A protein surface that mixes oily and charged side chains sets a binder two tasks: to cover nonpolar groups closely, and to find a partner for each polar group it takes out of water. Here the surface belongs to a bacterial ParE-like toxin domain-containing protein, and the binder is a nanobody. All structures and outcomes described are model predictions, and none comes from experiment.

Target sequence: MISHTTDRFRKALKELPDHIQHQAKVAFELWKKNPYHPSLRFKQIHSSKPIYSVRIGRGYRAIGVQEDEVMIWFWIGSHADYDKLITQI

Starting nanobody: QVQLQESGGGLVQSGGSLRLSCAASRNIRGFYATGWYRQAPGNQRELVASITGRGFTRYVDSVKGRFTISRDIAENTVYLQMNSLNPEDTAVYYCKGSEIGGIDVPYYWGKGTQVTVSS

Modelled complex:
């Protein structure tokens, strides 16, 4: 499965602390090797659409959409912002 | 809303070529993926080819080497170049666009264009 990011995702990531940016890189490399690694908490978060999340360190998550065996990461943010966002799905 | 309009279908002899176009009613720069699907009578609609916003392409095995998907951002148009056509390629071809709107991922479909390949 191929992994891409959107411009919006990259801009949001750049505004996070450097250690979170590093943790994101580590998480995505692990996801490419083993998306079901327990530390990733990789899961579908929409009942019908292929929208997924992964854990980034202790306090952050990223959201992606799968299309044609490509994962497109389009959102990253704090776990608190993530919790608010997923209640609207 | 986005409207997609396919064109370029028709009748062609086996071994021939066609180029399908999919014109979007607005800027396709925001699409994270666009693609072509086809549906033959009695079958479900199936993926033929897709291209992501970064330009990565994918093809179903039966069309690899014969079909090429591309897009022109300035013209808001997605293309499918179909070479070495055979009768099994006969179908209605549909354009699909995929967008990210906040956390939602809306899909848009064209009305389809008929491709008929005679033996």
């Amino acid at each position: 499965m191929i992994s891409h990011t959107t411009d919006r995702f990259r801009k949001a990531l750049k505004e996070l602390p450097d250690h979170i940016q590093h943790q994101a890189k580590v998480a995505f490399e692990l996801w490419k090797k083993n998306p079901y690694h327990p530390s990733l908490r990789f899961k579908q978060i929409h009942s019908s659409k292929p929208i997924y999340s992964v854990r980034i360190g202790r306090g952050y998550r990223a959201i992606g959409v799968q299309e044609d065996e490509v994962m497109i990461w389009f959102w990253i943010g704090s776990h608190a912002d993530y919790d608010k966002l997923i209640t609207q799905i | 809303q986005v409207q997609l309009q396919e064109s370029g279908g028709g009748l062609v002899q086996s071994g021939g070529s066609l180029r399908l176009s999919c014109a979007a009613s607005r800027n396709i720069r925001g699409f994270y993926a666009t693609g072509w699907y086809r549906q033959a009578p009695g079958n479900q609609r199936e993926l033929v080819a897709s291209i992501t916003g970064r330009g990565f392409t994918r093809y179903v095995d039966s069309v690899k080497g014969r079909f090429t998907i591309s897009r022109d951002i300035a013209e808001n148009t997605v293309y499918l170049q179909m070479n070495s056509l055979n009768p099994e390629d006969t179908a209605v071809y549909y354009c699909k666009g995929s967008e990210i709107g906040g956390i939602d991922v809306p899909y848009y479909w064209g009305k389809g264009t008929q491709v008929t390949v005679s033996s």

Residues are numbered sequentially along each chain, without an antibody numbering scheme. Every substitution is in the nanobody, mainly in its binding loops, CDR1 to CDR3. Each mutant is built on and compared with the working design, the best so far. Initially this is the starting nanobody, which the model cannot place reliably on the target.

## Mutant 1: positions 50 and 52

Ser50 to Asp and Thr52 to Arg put opposite charges in place of small CDR2 hydroxyls with no assignable contacts. Predicted affinity decreases relative to the working design. The mutant has no reliable placement either, so contacts cannot explain the loss, and both substitutions are dropped.

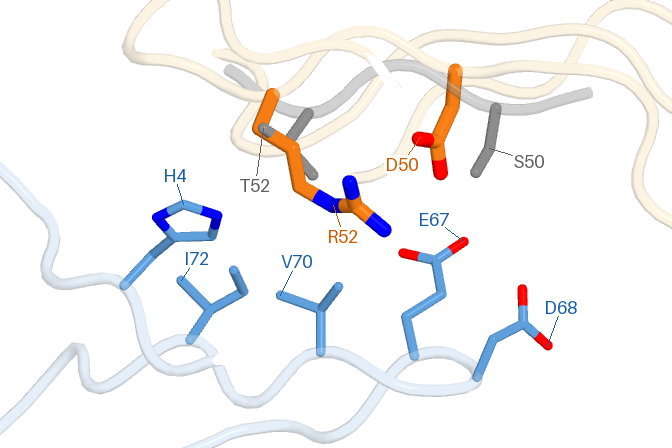
Thr52 to Arg and Ser50 to Asp near target His4, Glu67 and Asp68, with old side chains gray, new ones orange and target residues blue. In every panel, a dashed line is a polar contact in that particular model; the text counts only contacts that most of the models share.

## Mutant 2: positions 32 and 54

Tyr32 to Phe removes a CDR1 hydroxyl, and Arg54 to Glu reverses a CDR2 charge. Neither original residue has a known partner. Predicted recognition of the target is about the same. The binding mode remains unresolved, and the working design stands.

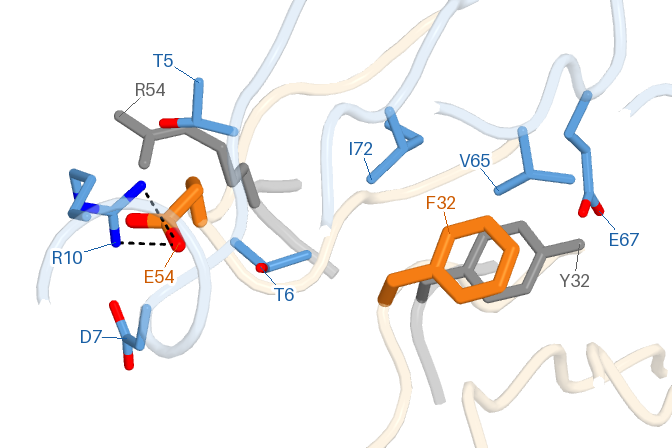
Tyr32 to Phe and Arg54 to Glu, with target Asp7, Arg10, Val65 and Glu67.

## Mutant 3: positions 32 and 103

Tyr32 to Leu trades a ring for a branched chain, while Ile103 to Val shortens a CDR3 residue, also without established contacts. Introducing them is expected to leave binding roughly unchanged. With no dependable complex, this says little about what either position tolerates. Neither is kept.

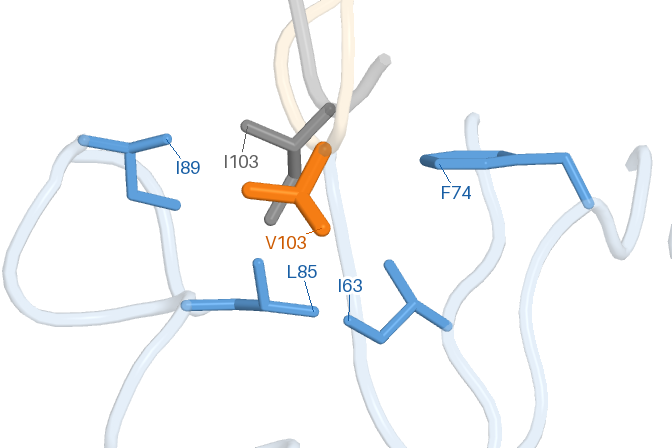
Ile103 to Val, with target Ile63, Phe74, Leu85 and Ile89.

## Mutant 4: positions 103 and 107

Ile103 to Leu and Tyr107 to Met reshape CDR3 side chains whose partners are unknown, keeping them hydrophobic. Computed affinity approximately matches that of the working design. No credible pose emerges, and the pair is set aside.

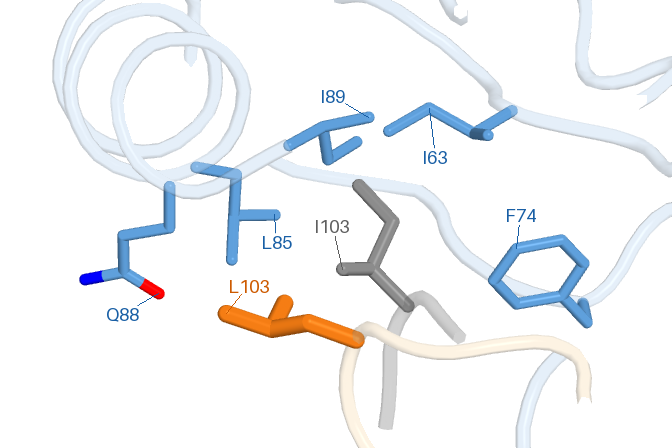
Ile103 to Leu, with target Ile63, Phe74, Leu85 and Ile89.

## Mutant 5: positions 98, 104 and 105

Ser98 to Asn, Asp104 to Pro and Val105 to Leu alter CDR3, still unplaced on the target. Predicted recognition is poorer, and the set is discarded. Proline removes a charge and restricts the backbone, but without a trustworthy pose the cause is open.

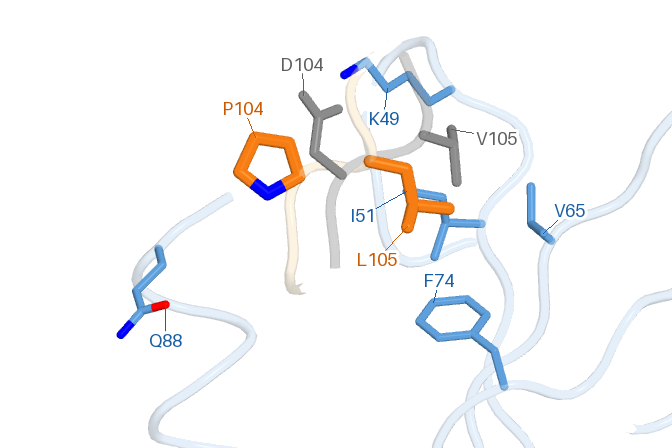
Val105 to Leu and Asp104 to Pro, with target Lys49, Ile51, Val65 and Phe74.

## Mutant 6: positions 34, 53 and 56

Thr34 to Ser trims CDR1, while Gly53 to Ala and Phe56 to Ser add a methyl and remove a ring in CDR2. None has defined contacts beforehand. Together they are predicted to lower binding. The placement stays uncertain, leaving the loss unexplained, and none is retained.

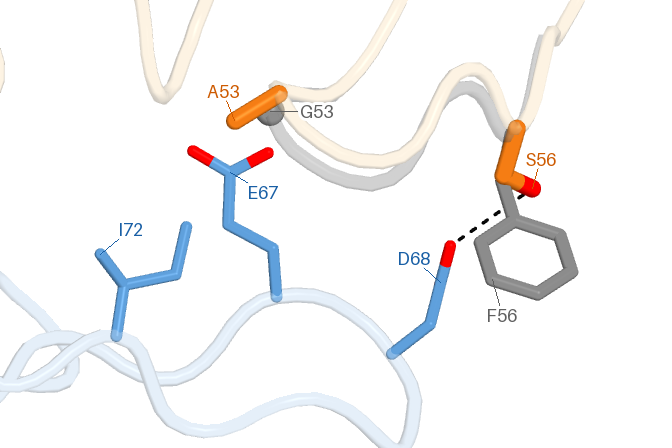
Phe56 to Ser and Gly53 to Ala near target Glu67, Asp68 and Ile72, with the old binder laid onto the new pose.

## Mutant 7: positions 56 and 105

Phe56 to Met and Val105 to Asp replace hydrophobic residues of unknown role with a flexible chain and an acid. Modelled affinity falls. Losing nonpolar surface could matter, though there is no reliable complex to confirm it. The starting nanobody remains the working design.

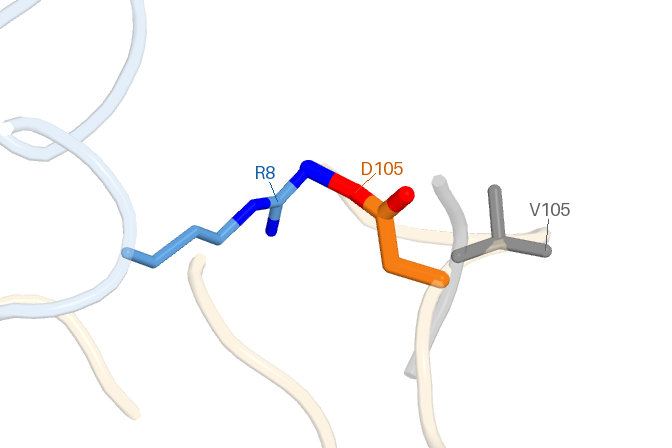
Val105 to Asp near target Arg8, with the old binder laid onto the new pose.

## Mutant 8: positions 33 and 54

Ala33 to Met lengthens a CDR1 side chain, and Arg54 to Asp reverses the CDR2 charge. Neither old residue has identifiable contacts. Predicted recognition is better, and this becomes the working design.

A defined pose now appears. Met33 rests against Glu67 and Val70 on the target's strands, while Asp54 grazes target His4, Thr5 and Arg10. Methionine plausibly reaches surface that alanine cannot, and an acid should suit the neighborhood of Arg10 better than another arginine. Their separate contributions are unknown.

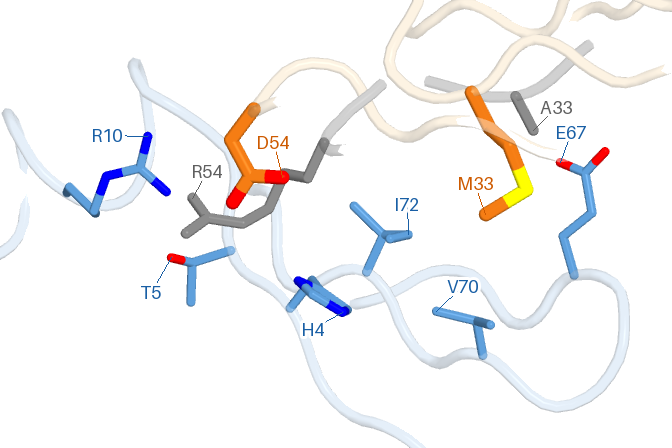
Arg54 to Asp and Ala33 to Met, with target His4, Thr5, Arg10, Glu67 and Val70.

## Mutant 9: positions 34 and 106

Thr34 to Ser changes a residue with no consistent target contact, and Pro106 to Ala changes one that only brushes target Lys49. The pair is predicted to raise binding greatly, and both are carried forward.

Neither new residue holds a contact, but their neighbors adjust. Binder Tyr32 now packs against target Glu67, and the backbone of binder Val105 hydrogen-bonds to target Lys49, while Val105 leaves target Phe74. The benefit is probably indirect: removing proline's ring may let CDR3 settle differently, although Ser34 could also contribute.

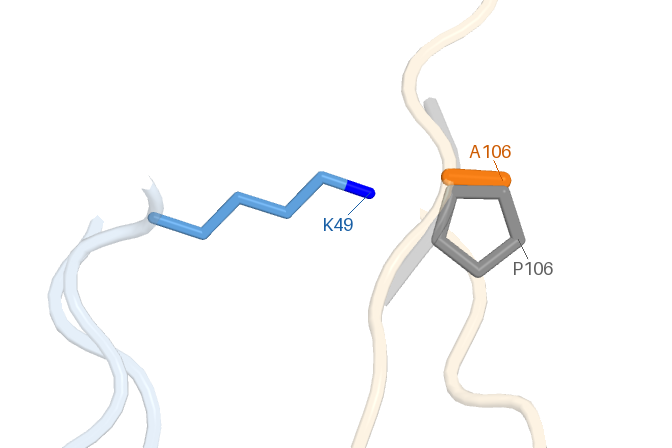
Pro106 to Ala beside target Lys49.

## Mutant 10: positions 32 and 103

Tyr32 to Asp replaces a ring that lies on target Val65, Glu67 and Ile72 and hydrogen-bonds to Glu67. Ile103 to Glu replaces a chain resting on target Phe74 and Leu85. Predicted affinity drops sharply, and both are rejected.

Asp32 touches only target Thr6, and Glu103 keeps only Leu85. Binder Ile100 moves onto target Val65 and Ile72, but binder Val105 loses target Ile51. Carboxylates are costly to strip of water against nonpolar surfaces, and Asp32 may also be repelled by Glu67.

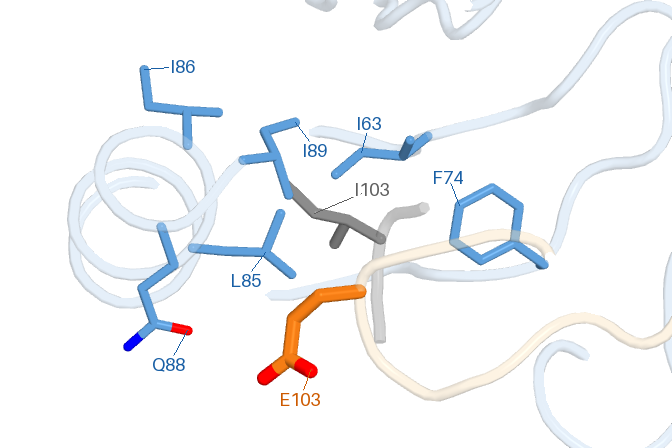
Ile103 to Glu, with target Ile63, Phe74, Leu85 and Ile89.

## Mutant 11: positions 58 and 103

Arg58 to Thr shortens a CDR2 residue that lies against target Ile2 and Val70 and hydrogen-bonds to the backbone of target Asp68. Ile103 to Phe enlarges the residue on target Phe74 and Leu85. Computed recognition is poorer, so the working design stays.

Thr58 loses steady contact, whereas Phe103 spreads across target Ile63, Phe74, Trp75, Leu85 and Ile89. Wider contact does not secure a gain. The loss of arginine's reach may outweigh it, or the ring may fit less well.

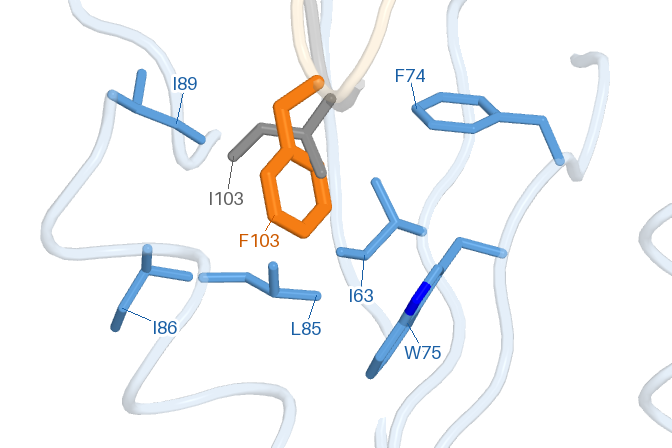
Ile103 to Phe, with target Ile63, Phe74, Trp75, Leu85 and Ile89.

## Mutant 12: positions 29, 54 and 101

Arg29 to Ser and Gly101 to Leu change residues without lasting target contacts. Asp54 to Glu extends the acid that skims target His4, Thr5 and Arg10. These substitutions are expected to raise binding, and all enter the working design.

Glu54 packs against target Arg10, forms a salt bridge with it, and hydrogen-bonds to the backbone of target Asp7. Ser29 and Leu101 make no steady contact, and binder Arg58 slips off target Val70. The extra methylene seems to bring the carboxylate within reach of its partners, though it is not tested alone. Glu54 brings no gain in mutant 2, so its value may depend on the rest of the interface.

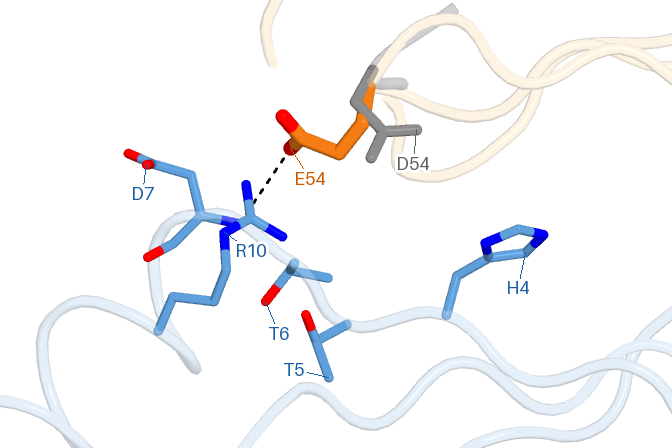
Asp54 to Glu, with target His4, Thr5, Asp7 and Arg10.

## Mutant 13: positions 32 and 107

Tyr32 to Phe removes the hydroxyl from the ring that hydrogen-bonds to target Glu67. Tyr107 to Lys replaces a residue lightly touching target Pro50, Val65 and Glu67. Modelled affinity decreases, and neither is kept.

Phe32 preserves the packing but not the hydrogen bond, and Lys107 merely grazes Glu67. Binder Arg58 regains target Val70, while binder Met33 loses target Ile72 and binder Ile103 loses target Ile63 and Ile86. The hydroxyl may help hold the interface in register, a role that could go unseen in the unplaced mutant 2.

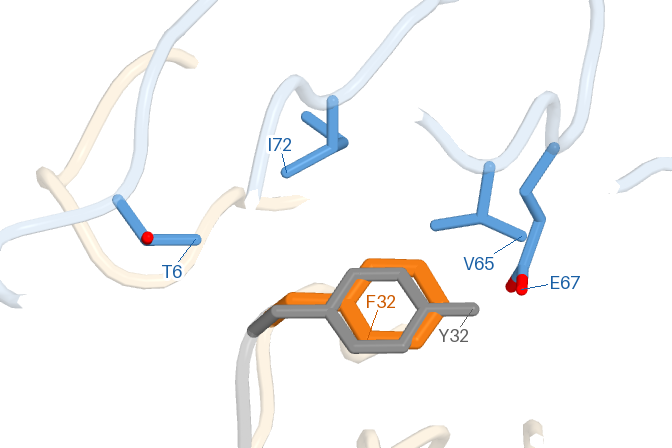
Tyr32 to Phe, with target Val65, Glu67 and Ile72.

## Mutant 14: positions 98, 103 and 104

Ser98 to Asp replaces a hydrogen-bond partner of target Glu67, and Asp104 to Lys replaces the salt-bridge partner of target Lys49. Ile103 to Asp changes a residue now nestled among target Ile63, Phe74, Trp75, Leu85, Ile86 and Ile89. Predicted recognition is far poorer, and the set is rejected.

The model can no longer place the nanobody reliably. Any of the changes could be responsible: in the former pose, acid would face acid, base would face base, and a charge would sit in a hydrophobic patch.

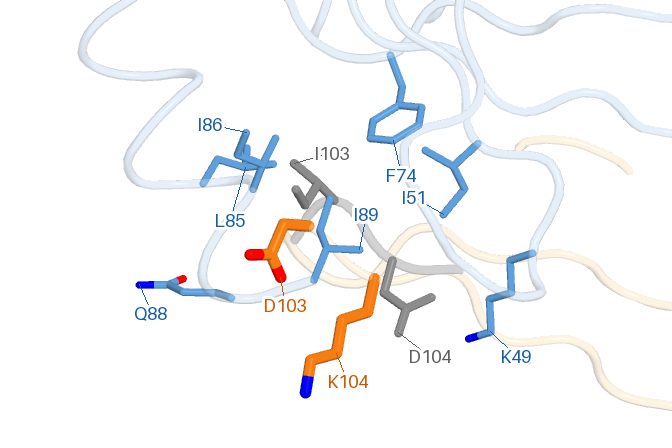
Ile103 to Asp and Asp104 to Lys, with target Lys49, Phe74, Leu85 and Ile89.

## Mutant 15: positions 32 and 54

Tyr32 to His shrinks the ring on target Val65, Glu67 and Ile72. Glu54 to Tyr replaces the acid bonded to target Arg10 and the Asp7 backbone. The pair is predicted to lower binding and is not adopted.

His32 keeps the hydrogen bond to Glu67 but no longer packs on it. Tyr54 lies along target Thr5, Thr6 and Asp7, retaining the backbone bond without the salt bridge. Elsewhere, binder Met33 loses target Ile72. New contacts, including a salt bridge from binder Arg58 to target Glu69, apparently fail to compensate.

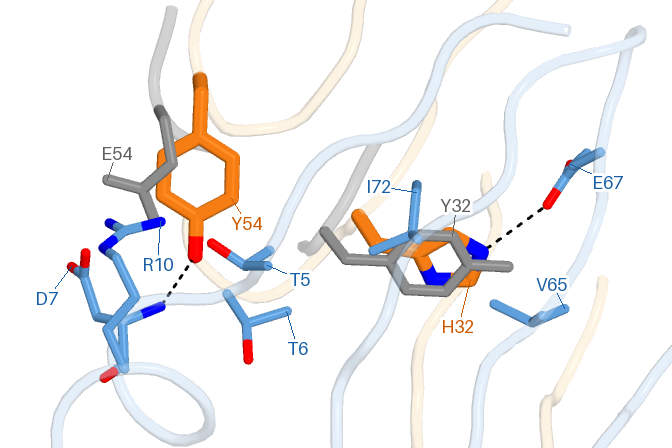
Glu54 to Tyr and Tyr32 to His, with target Asp7, Arg10, Val65 and Glu67.

## Mutant 16: positions 103 and 107

Ile103 to Thr puts a smaller, polar residue in the hydrophobic patch, and Tyr107 to Asn removes the ring skirting target Pro50, Val65 and Glu67. Computed affinity falls steeply, and both are dropped.

Thr103 reaches only target Leu85 and Ile89, Asn107 just brushes Glu67, and binder Glu54 loses its bond to the target Asp7 backbone. Threonine branches like isoleucine but probably leaves the patch underfilled.

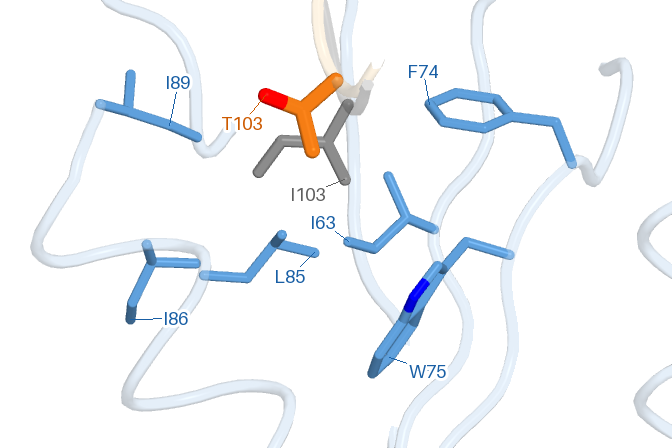
Ile103 to Thr, with target Phe74, Trp75, Leu85 and Ile89.

## Mutant 17: positions 52 and 103

Thr52 to His enlarges a residue in slight contact with target His4 and Ile72. Ile103 to Tyr brings a phenol to the hydrophobic patch. Predicted recognition is much poorer, and the working design is unchanged.

His52 packs against target His4, but Tyr103 retains only target Trp75 and Leu85, and binder Glu54 again loses its backbone partner. Since phenylalanine covers the patch broadly in mutant 11, the hydroxyl may be more troublesome than the ring, although His52 could also shift the nanobody.

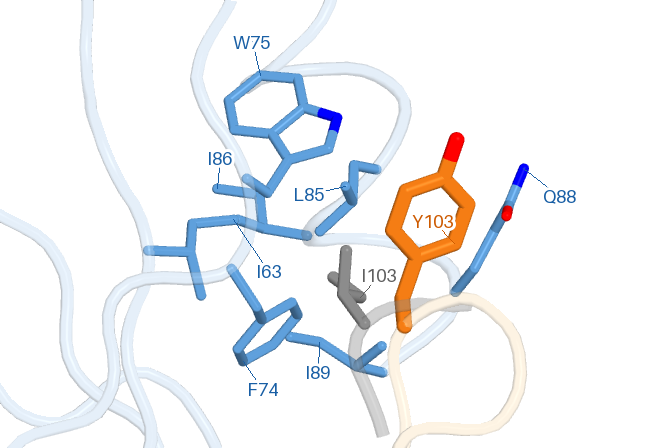
Ile103 to Tyr, with target Ile63, Phe74, Trp75 and Leu85.

## What the site asks of a binder

The best design is mutant 12, carrying Ser29, Met33, Ser34, Glu54, Leu101 and Ala106. It has a confidently modelled interface and is predicted to bind far better than the starting nanobody.

Final nanobody: QVQLQESGGGLVQSGGSLRLSCAASRNISGFYMSGWYRQAPGNQRELVASITGEGFTRYVDSVKGRFTISRDIAENTVYLQMNSLNPEDTAVYYCKGSEILGIDVAYYWGKGTQVTVSS

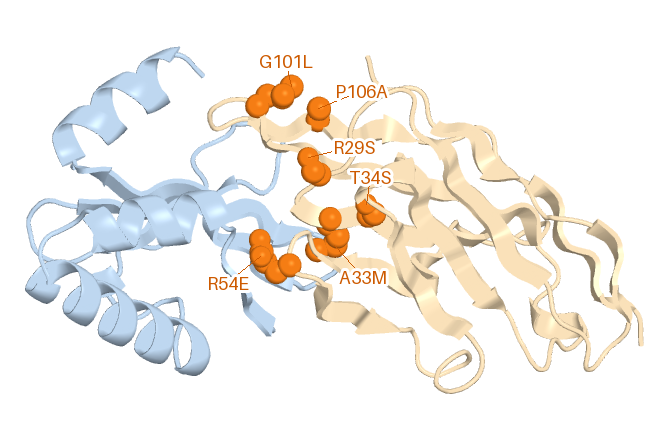
The final complex, with the target pale blue, the binder pale orange and side chains that differ from the start as orange spheres.

The predictions favor hydrophobic cover where the target's strands meet its last helix. Binder Ile103 fills the patch around target Phe74, Trp75 and Leu85, with binder Ile100 on Phe74 and binder Val105 on target Ile51 and Val65. Nearby, binder Tyr32 and Met33 together cover target Val65, Val70 and Ile72, with tyrosine supplying both a ring and a hydrogen bond.

They also favor matched polar partners. Target Glu67 is met by binder Tyr32, Ser98 and Lys96, and target Asp68 by binder Arg58 and the framework residues Tyr37 and Leu47. Target Arg10 suits a long acid at binder position 54, and target Lys49 pairs with binder Asp104 and the Val105 backbone. Ser34 and Ala106 are favored together, apparently for their effect on neighbors.

The predictions argue against charged or polar side chains at binder position 103, like charges facing target Glu67 or Lys49, and removal of the Tyr32 hydroxyl, the Glu54 charge or the reach of Arg58. Because every mutant combines substitutions, each of these preferences remains an inference.